Designing a nanobody against a LytTR-type domain

The target is an HTH LytTR-type domain-containing protein from Paenibacillus. Its site spans helices, strands and loops, mixing charged and hydrophobic side chains. All structures and outcomes here are computed predictions, with no binding measured.

Target sequence: MSYLSVTGNADGSAGIITVDFQDILFLKSNTNESQSILVHTRGGIYYIMGLLRYWVKALNSSGCHFSIVDRGTAVNIDNVARLDRGFKVAYFNNPSDPSSQNCTIAYHRYRLVEKELTMINPDIVIG

Starting nanobody: QVKLQQSGGGLVQPGGSLRLSCAASESVFSNDAMGWYRQAPGNQRELVATILSSRVTDYADSVKGRFTISRDNAKNTVYLQMNNLEPGDTAVYYCNLDDDGDPYVDNNYWGQGTQVTVSS

A model of the two together, with the target as the first chain:
């Protein structure tokens, strides 16, 4: 089992917890704090420090399937449930809150993103 | 910060072939998209082909079946094989690297441009 150490707030003062890789839905750069990344998980939103590309490389080198889909956003492909072609939005497998977290996909990358995601996760529903 | 050095191009007759290369000065890895755009005089720059590090590709309709994009991740180089060239393919071709989407980093890097001329 592989885990990521995260913090409960952006400056680290809320302390460290661990999150299972399979519980991570997507990563989003924190526009309010330089080199801070929001870790969107089934259990809540947590924080890590650094650049999105660094963490995507680290997670993928550790057996995950993350892809950057929009500026400052990377999805865990294994957890994507549906791609909405009209709004260019990814929805995730989160049984406890199936509609609460989603992320946008850059319009100019949408065709590439759909191809890549569906190649890696053929269970994704298009619609 | 990243520099893209293009090579290839030139003058070719209709039906001929050319291969373009674009080498990045640094390791461009993982989720970066690399690709080719072209611009003919008086026209807007248009997408020709893109490729992800996963090697998923996309092409403009006008070049499908004739052009092939590929990448060598070990050499940080992307290639465009252009076959069965037509006069309408005449343009300056630009290599592009779309960064990994960090808001603190420049969005895009562009090569210097390579002229391709298809003339009878």
């Amino acid at each position: 089992m592989s885990y990521l150490s995260v913090t409960g707030n952006a400056d680290g003062s809320a302390g460290i917890i661990t999150v299972d890789f399979q519980d991570i839905l997507f990563l989003k750069s924190n526009t309010n704090e330089s080199q801070s990344i929001l870790v969107h998980t089934r259990g809540g939103i947590y924080y890590i420090m650094g650049l999105l590309r660094y963490w995507v490389k680290a997670l993928n080198s550790s057996g995950c399937h993350f892809s950057i889909v929009d500026r400052g956003t990377a999805v865990n492909i294994d957890n994507v449930a549906r791609l909405d072609r009209g709004f260019k939005v990814a929805y995730f497998n989160n049984p406890s809150d199936p509609s609460s977290q989603n992320c946008t996909i850059a319009y100019h990358r949408y065709r590439l993103v759909e191809k890549e995601l569906t190649m890696i996760n053929p269970d994704i529903v298009i619609g | 910060q990243v520099k893209l050095q293009q090579s290839g191009g030139g003058l070719v007759q209709p039906g001929g072939s050319l291969r373009l290369s674009c080498a990045a000065s640094e390791s461009v890895f993982s989720n970066d998209a690399m690709g080719w755009y072209r611009q003919a005089p008086g026209n807007q720059r248009e997408l020709v082909a893109t490729i992800l590090s996963s090697r998923v590709t996309d092409y403009a309709d006008s070049v499908k079946g004739r052009f092939t994009i590929s990448r060598d991740n070990a050499k940080n180089t992307v290639y465009l094989q252009m076959n069965n060239l037509e006069p309408g393919d005449t343009a300056v071709y630009y290599c592009n690297l779309d960064d990994d989407g960090d808001p603190y980093v420049d969005n895009n890097y562009w090569g210097q441009g390579t002229q391709v001329t298809v003339s009878s």

Numbering is sequential along each chain. Each design adds mutations to the parent, the best nanobody so far.

Q: Is A33Y+T57R+G101E predicted to enhance affinity, reduce it, or be neutral?

A: Reduce it, sharply. No reliable complex emerges. In the parent, CDR2 Thr57 and CDR3 Gly101 make backbone hydrogen bonds to target Lys115 and Gly72, while CDR1 Ala33 grazes target Arg109. Larger side chains may crowd these close approaches.

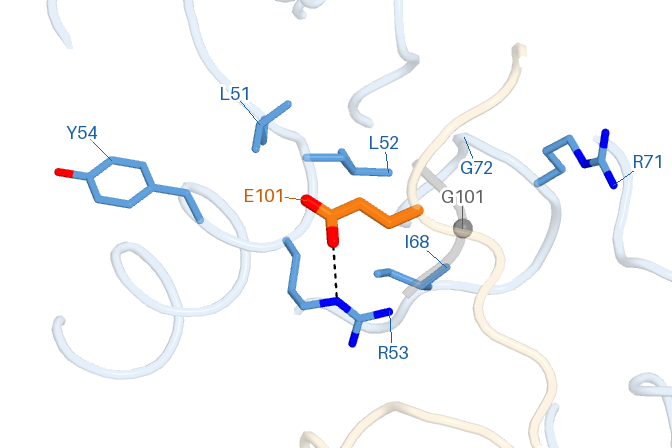
G101E near target Leu52, Arg53 and Gly72, with the old side chain gray, the new one orange and target residues blue. Dashes in these pictures mark polar contacts in a single prediction; the text goes by what most predictions agree on, which may be fewer bonds.

Q: Any predicted binding benefit from N31F+D98E+D100Y?

A: Yes, and this becomes the parent. In CDR3, Tyr100 replaces a loosely engaged aspartate, lying against target Asp70, Arg71, His108 and Arg109 and bonding backbone to backbone with Gly72. The longer Glu98 keeps the salt bridge to target Arg109 and adds a hydrogen bond to His108. CDR1 Phe31 loses the asparagine's contacts, so the gain plausibly comes from CDR3.

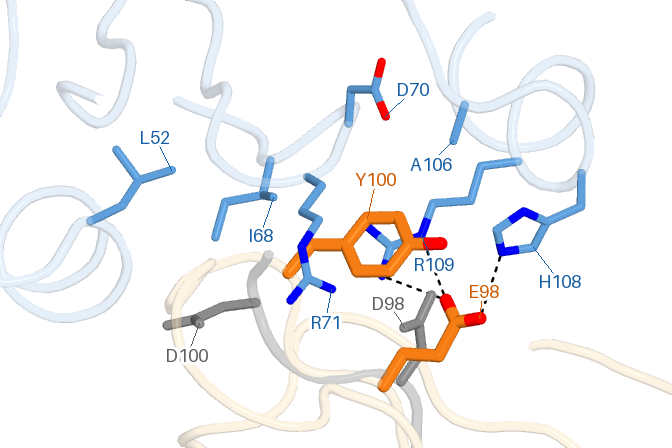
D100Y+D98E beside target Asp70, Arg71, His108 and Arg109.

Q: Which way does predicted affinity move with F29Y+V56G+P103E?

A: Steeply downward, leaving no dependable pose. The parent's Phe29 touches target Lys57, its CDR2 Val56 rests on Lys115, Glu116 and Met119, and its Pro103 meets Ser29 and Arg71. Removing valine's side chain and proline's rigidity could loosen both loops.

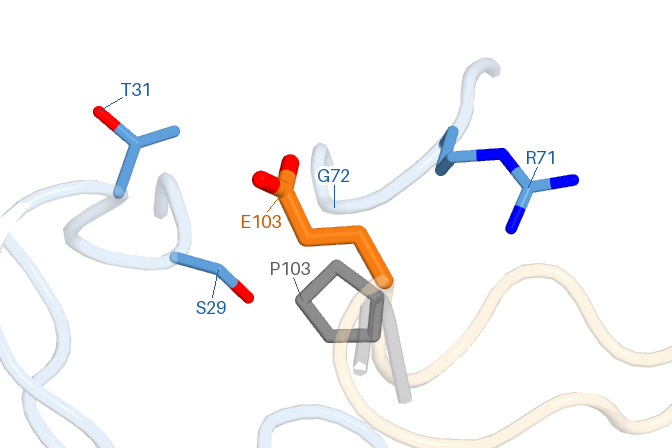
P103E near target Ser29, Thr31 and Arg71.

Q: Does S30Q+V56H+G101D raise, lower or preserve predicted binding?

A: Lowers it greatly, with no trustworthy placement. CDR1 Ser30 only brushes the target, but the parent's Gly101 now hydrogen-bonds to the backbone of target Leu52 and Arg53, where aspartate may not fit. Histidine may also suit the helix surface less well than the binder's compact Val56.

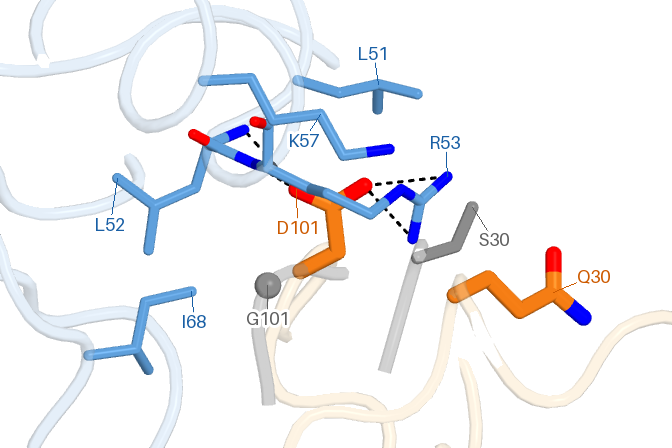
G101D+S30Q near target Leu52, Arg53 and Lys57.

Q: What's the predicted binding verdict on V56Y+T57D+N107Q?

A: Unfavorable: weaker binding. Binder Tyr56 still touches target Lys115 and Glu116 but misses Met119, and the salt bridge from binder Asp32 to Arg109 disappears, as does Ser54's bond to Glu116. Binder Asp57 keeps its backbone bond, and Gln107 gains contact with target Arg71. The bulky ring may displace CDR2.

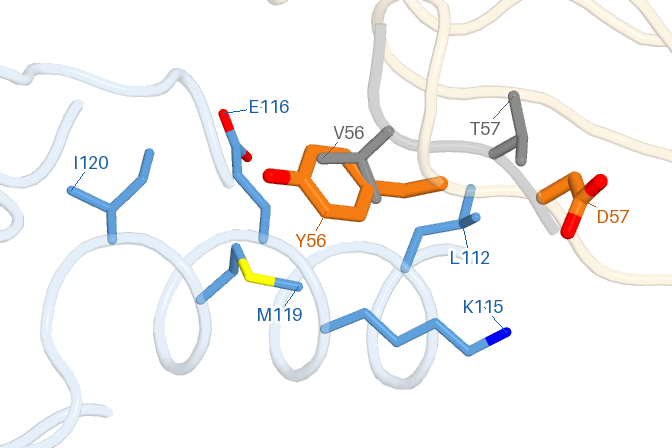
V56Y+T57D beside target Lys115, Glu116 and Met119.

Q: If I introduce V56H+Y100D+G101Q, does predicted binding go down?

A: Yes, it drops heavily, and the complex cannot be modelled with confidence. The binder gives up the Tyr100 ring that covers target Arg71 and His108, and again enlarges Val56 and Gly101. Any of these could be responsible.

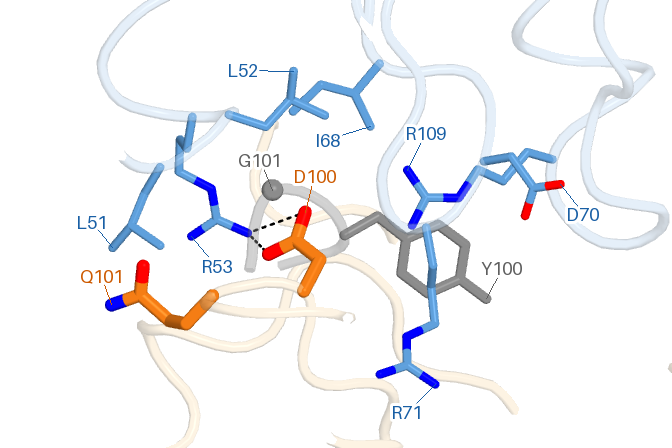
Y100D+G101Q near target Leu52, Arg53, Arg71 and Arg109.

Q: How would you classify the predicted effect of F31E+A33L+V105R on affinity?

A: Affinity-enhancing, so this is the new parent. In CDR1, Glu31 replaces an unengaged phenylalanine, touching target Arg53 and forming a salt bridge with Lys57. Leu33 settles against target Arg109, which alanine only skimmed. CDR3 Arg105 retains valine's backbone bond to target Arg71. Charge pairing and a snugger fit may both contribute.

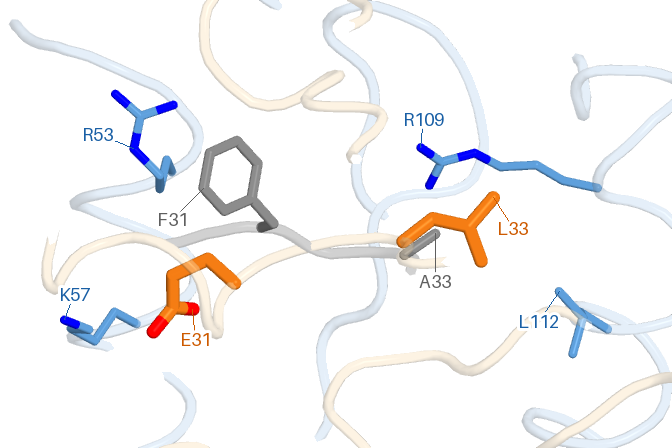
F31E+A33L beside target Arg53, Lys57 and Arg109.

Q: Is any binding benefit expected from L52V+S54D+Y104R?

A: None; it is a major liability. The binder's shorter Val52 scarcely reaches target Leu112 and Glu116. Its Asp54 loses serine's hydrogen bond to Glu116, perhaps through like-charge repulsion. CDR3 Arg104 gives up tyrosine's close fit against target Thr31, Gln35 and Leu51.

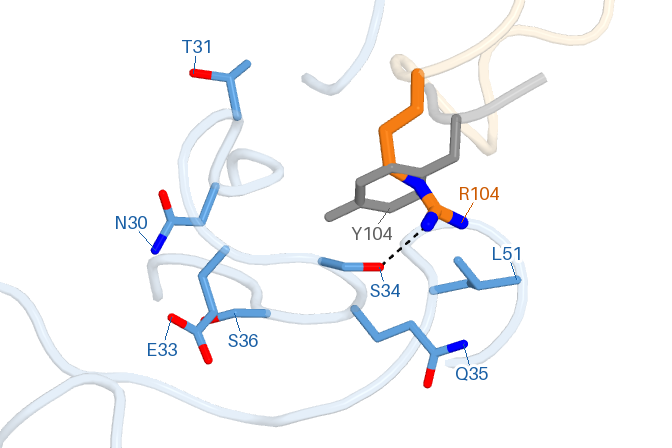
Y104R near target Thr31, Gln35 and Leu51.

Q: In which direction does D32N+R55G+G101S move modelled affinity?

A: It stays about level, and the parent is kept. Binder Asn32 loses the salt bridge to target Arg109, while CDR2 position 55 has no steady contact either way. Binder Ser101 keeps a backbone bond to target Arg53. Glu31 disengages, but new contacts from binder Phe29 may compensate.

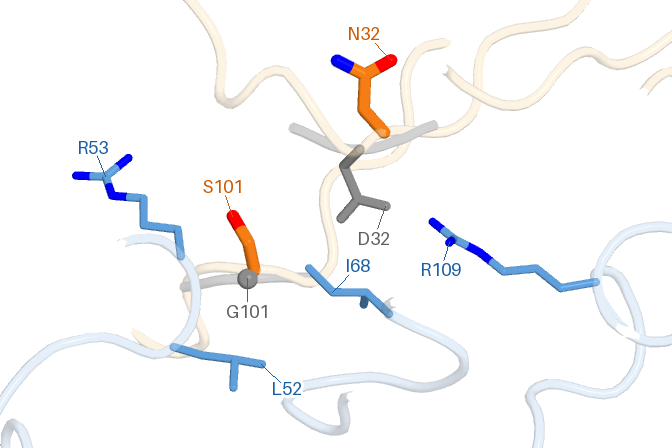
G101S+D32N near target Leu52, Arg53 and Arg109.

Q: Indicate whether V28G+D58R+Y59W raises, lowers or preserves computed binding.

A: Lowers it severely; no credible pose remains. The parent's CDR2 Asp58 forms a salt bridge with target Arg111, so arginine here would probably be repelled. Binder Val28 and Tyr59 are marginal contacts, though replacing them could alter loop shape.

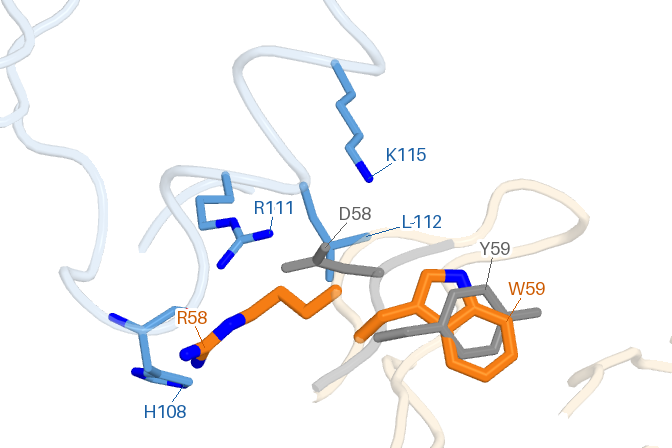
D58R+Y59W, laid onto the parent's pose, near target Arg111, Leu112 and Lys115.

Q: What verdict do the predictions give on L33Y+P103Y+Y104F?

A: Unfavorable: binding weakens. Binder Tyr33 and Tyr103 add contact with target Leu112 and Arg71, respectively. However, Phe104, lacking the hydroxyl, loses target Gln35 and Leu51, and binder Glu31 parts from Lys57. The added rings may shift the loops.

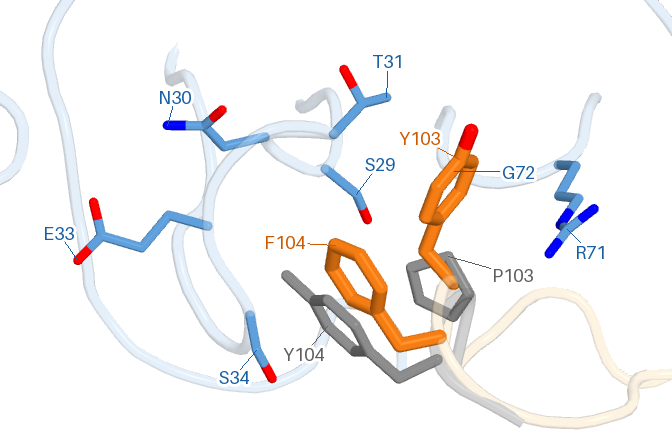
Y104F+P103Y near target Thr31, Glu33, Ser34 and Arg71.

Q: So with E98A+Y100S+D102E, is binding expected to fall?

A: Yes, a long way. Binder Ala98 cannot make glutamate's bonds to target His108 and Arg109. Ser100 hydrogen-bonds to Arg109 but lacks tyrosine's broad surface, and binder Glu102 trades a salt bridge with target Arg53 for bonds to the backbone. These CDR3 losses probably add up.

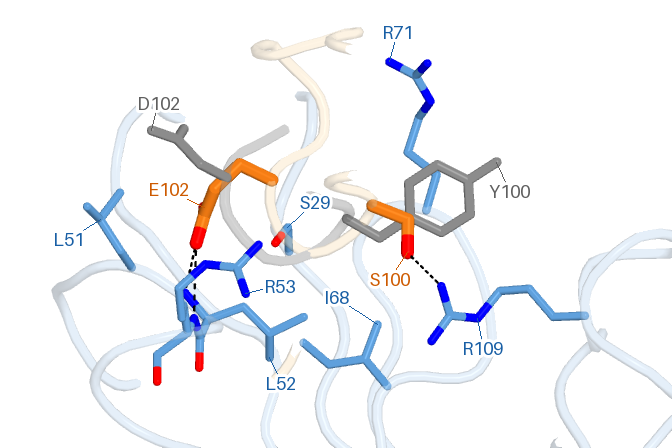
Y100S+D102E near target Leu51, Arg53, Arg71 and Arg109.

Q: Does E31L+D32E+Y104E count as enhancing, reducing or neutral for predicted affinity?

A: Roughly neutral, so the parent stays. The binder's Leu31 exchanges a salt bridge for contact with target Val56 and Ile68, its Glu32 lets go of Arg109, and its Glu104 hydrogen-bonds to Ser34. The new contacts may offset the lost ones.

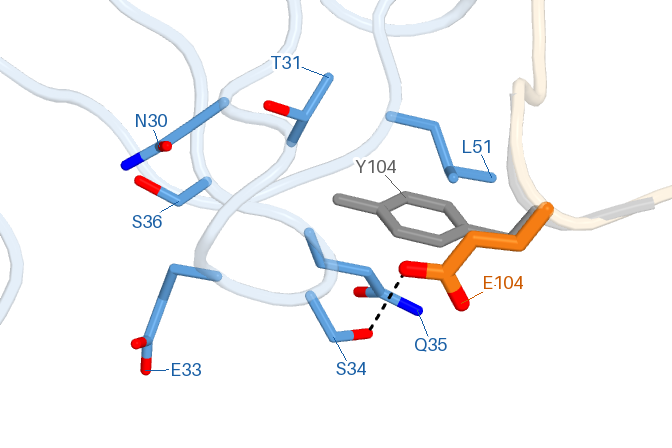
Y104E near target Ser34, Gln35 and Leu51.

Q: Does the model show any binding benefit from D32E+G101A+D102F?

A: No, it is a liability. Binder Ala101 loses glycine's backbone bonds to target Leu52 and Arg53, gaining one to Ser29. Phe102 still touches target Leu51 but cannot pair with Arg53, which binder Glu32 takes over. Since serine was tolerated at 101, size alone is an unlikely explanation.

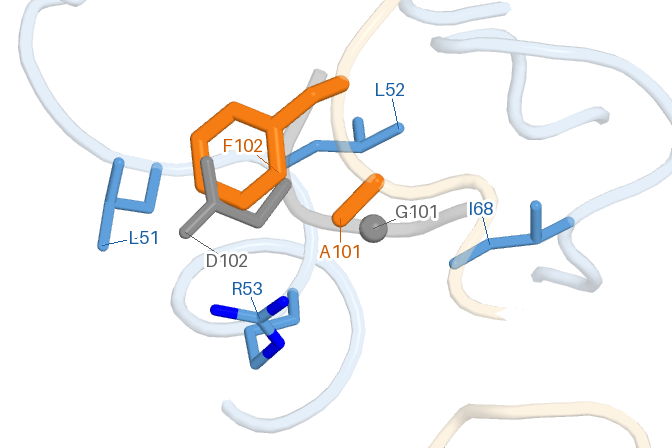
G101A+D102F beside target Leu51, Leu52 and Arg53.

Q: Where does predicted affinity go with D32M+L33F+N107K?

A: Far downward. Binder Met32 and Lys107 find no stable partner. Phe33 reaches target Leu112 and Val113, but binder Glu98 loses its backbone bond to Arg109. Neutral designs also lost Asp32's salt bridge, so crowding by the ring or added positive charge may matter more.

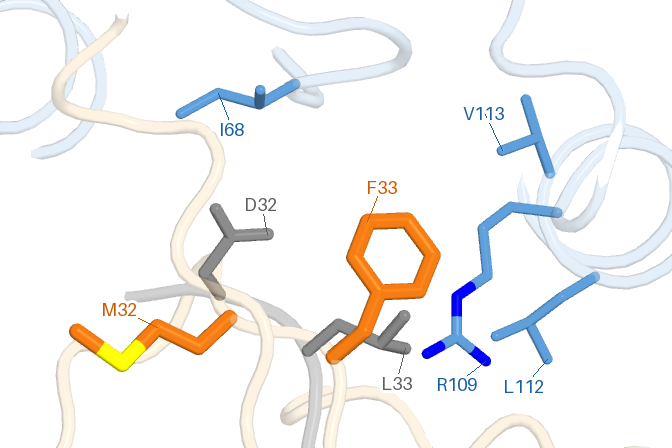
L33F+D32M near target Ile68, Arg109, Leu112 and Val113.

The best design overall is the one produced by F31E+A33L+V105R, differing from the start by N31E+A33L+D98E+D100Y+V105R. It is predicted to bind far better than the start, with moderate confidence in its interface.

Final nanobody: QVKLQQSGGGLVQPGGSLRLSCAASESVFSEDLMGWYRQAPGNQRELVATILSSRVTDYADSVKGRFTISRDNAKNTVYLQMNNLEPGDTAVYYCNLEDYGDPYRDNNYWGQGTQVTVSS

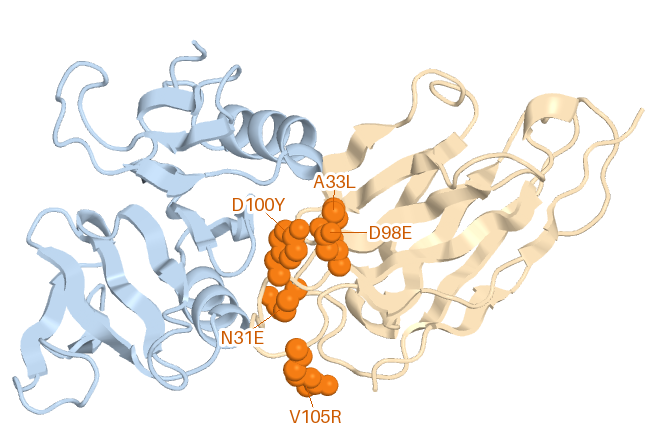
The final complex, with the target pale blue, the binder pale orange and side chains that differ from the start as orange spheres.

Because mutations always came in groups, individual preferences are inferences. The predictions favor acidic binder residues facing the target's basic ones: Glu98 at Arg109, Asp99 and Asp102 at Arg53, and Asp58 at Arg111. The binder's Glu31 and Asp32 add salt bridges but appear replaceable.

In CDR3, the predictions favor Tyr100 spread across target Asp70, Arg71, His108 and Arg109, followed by a small residue at 101, glycine or perhaps serine, and Pro103. Tyrosine suits position 104, with glutamate apparently tolerated. Against the target helix running from Arg109 to Glu116, they favor aliphatic Leu33, Leu52 and Val56, plus Ser54 for hydrogen bonding.

The binder changes to avoid are those seen only in designs predicted to be weaker: rings at 33 or 56, glycine at 56, acidic or amide side chains at 101, a small residue in place of Tyr100, and arginine at 58 or 104.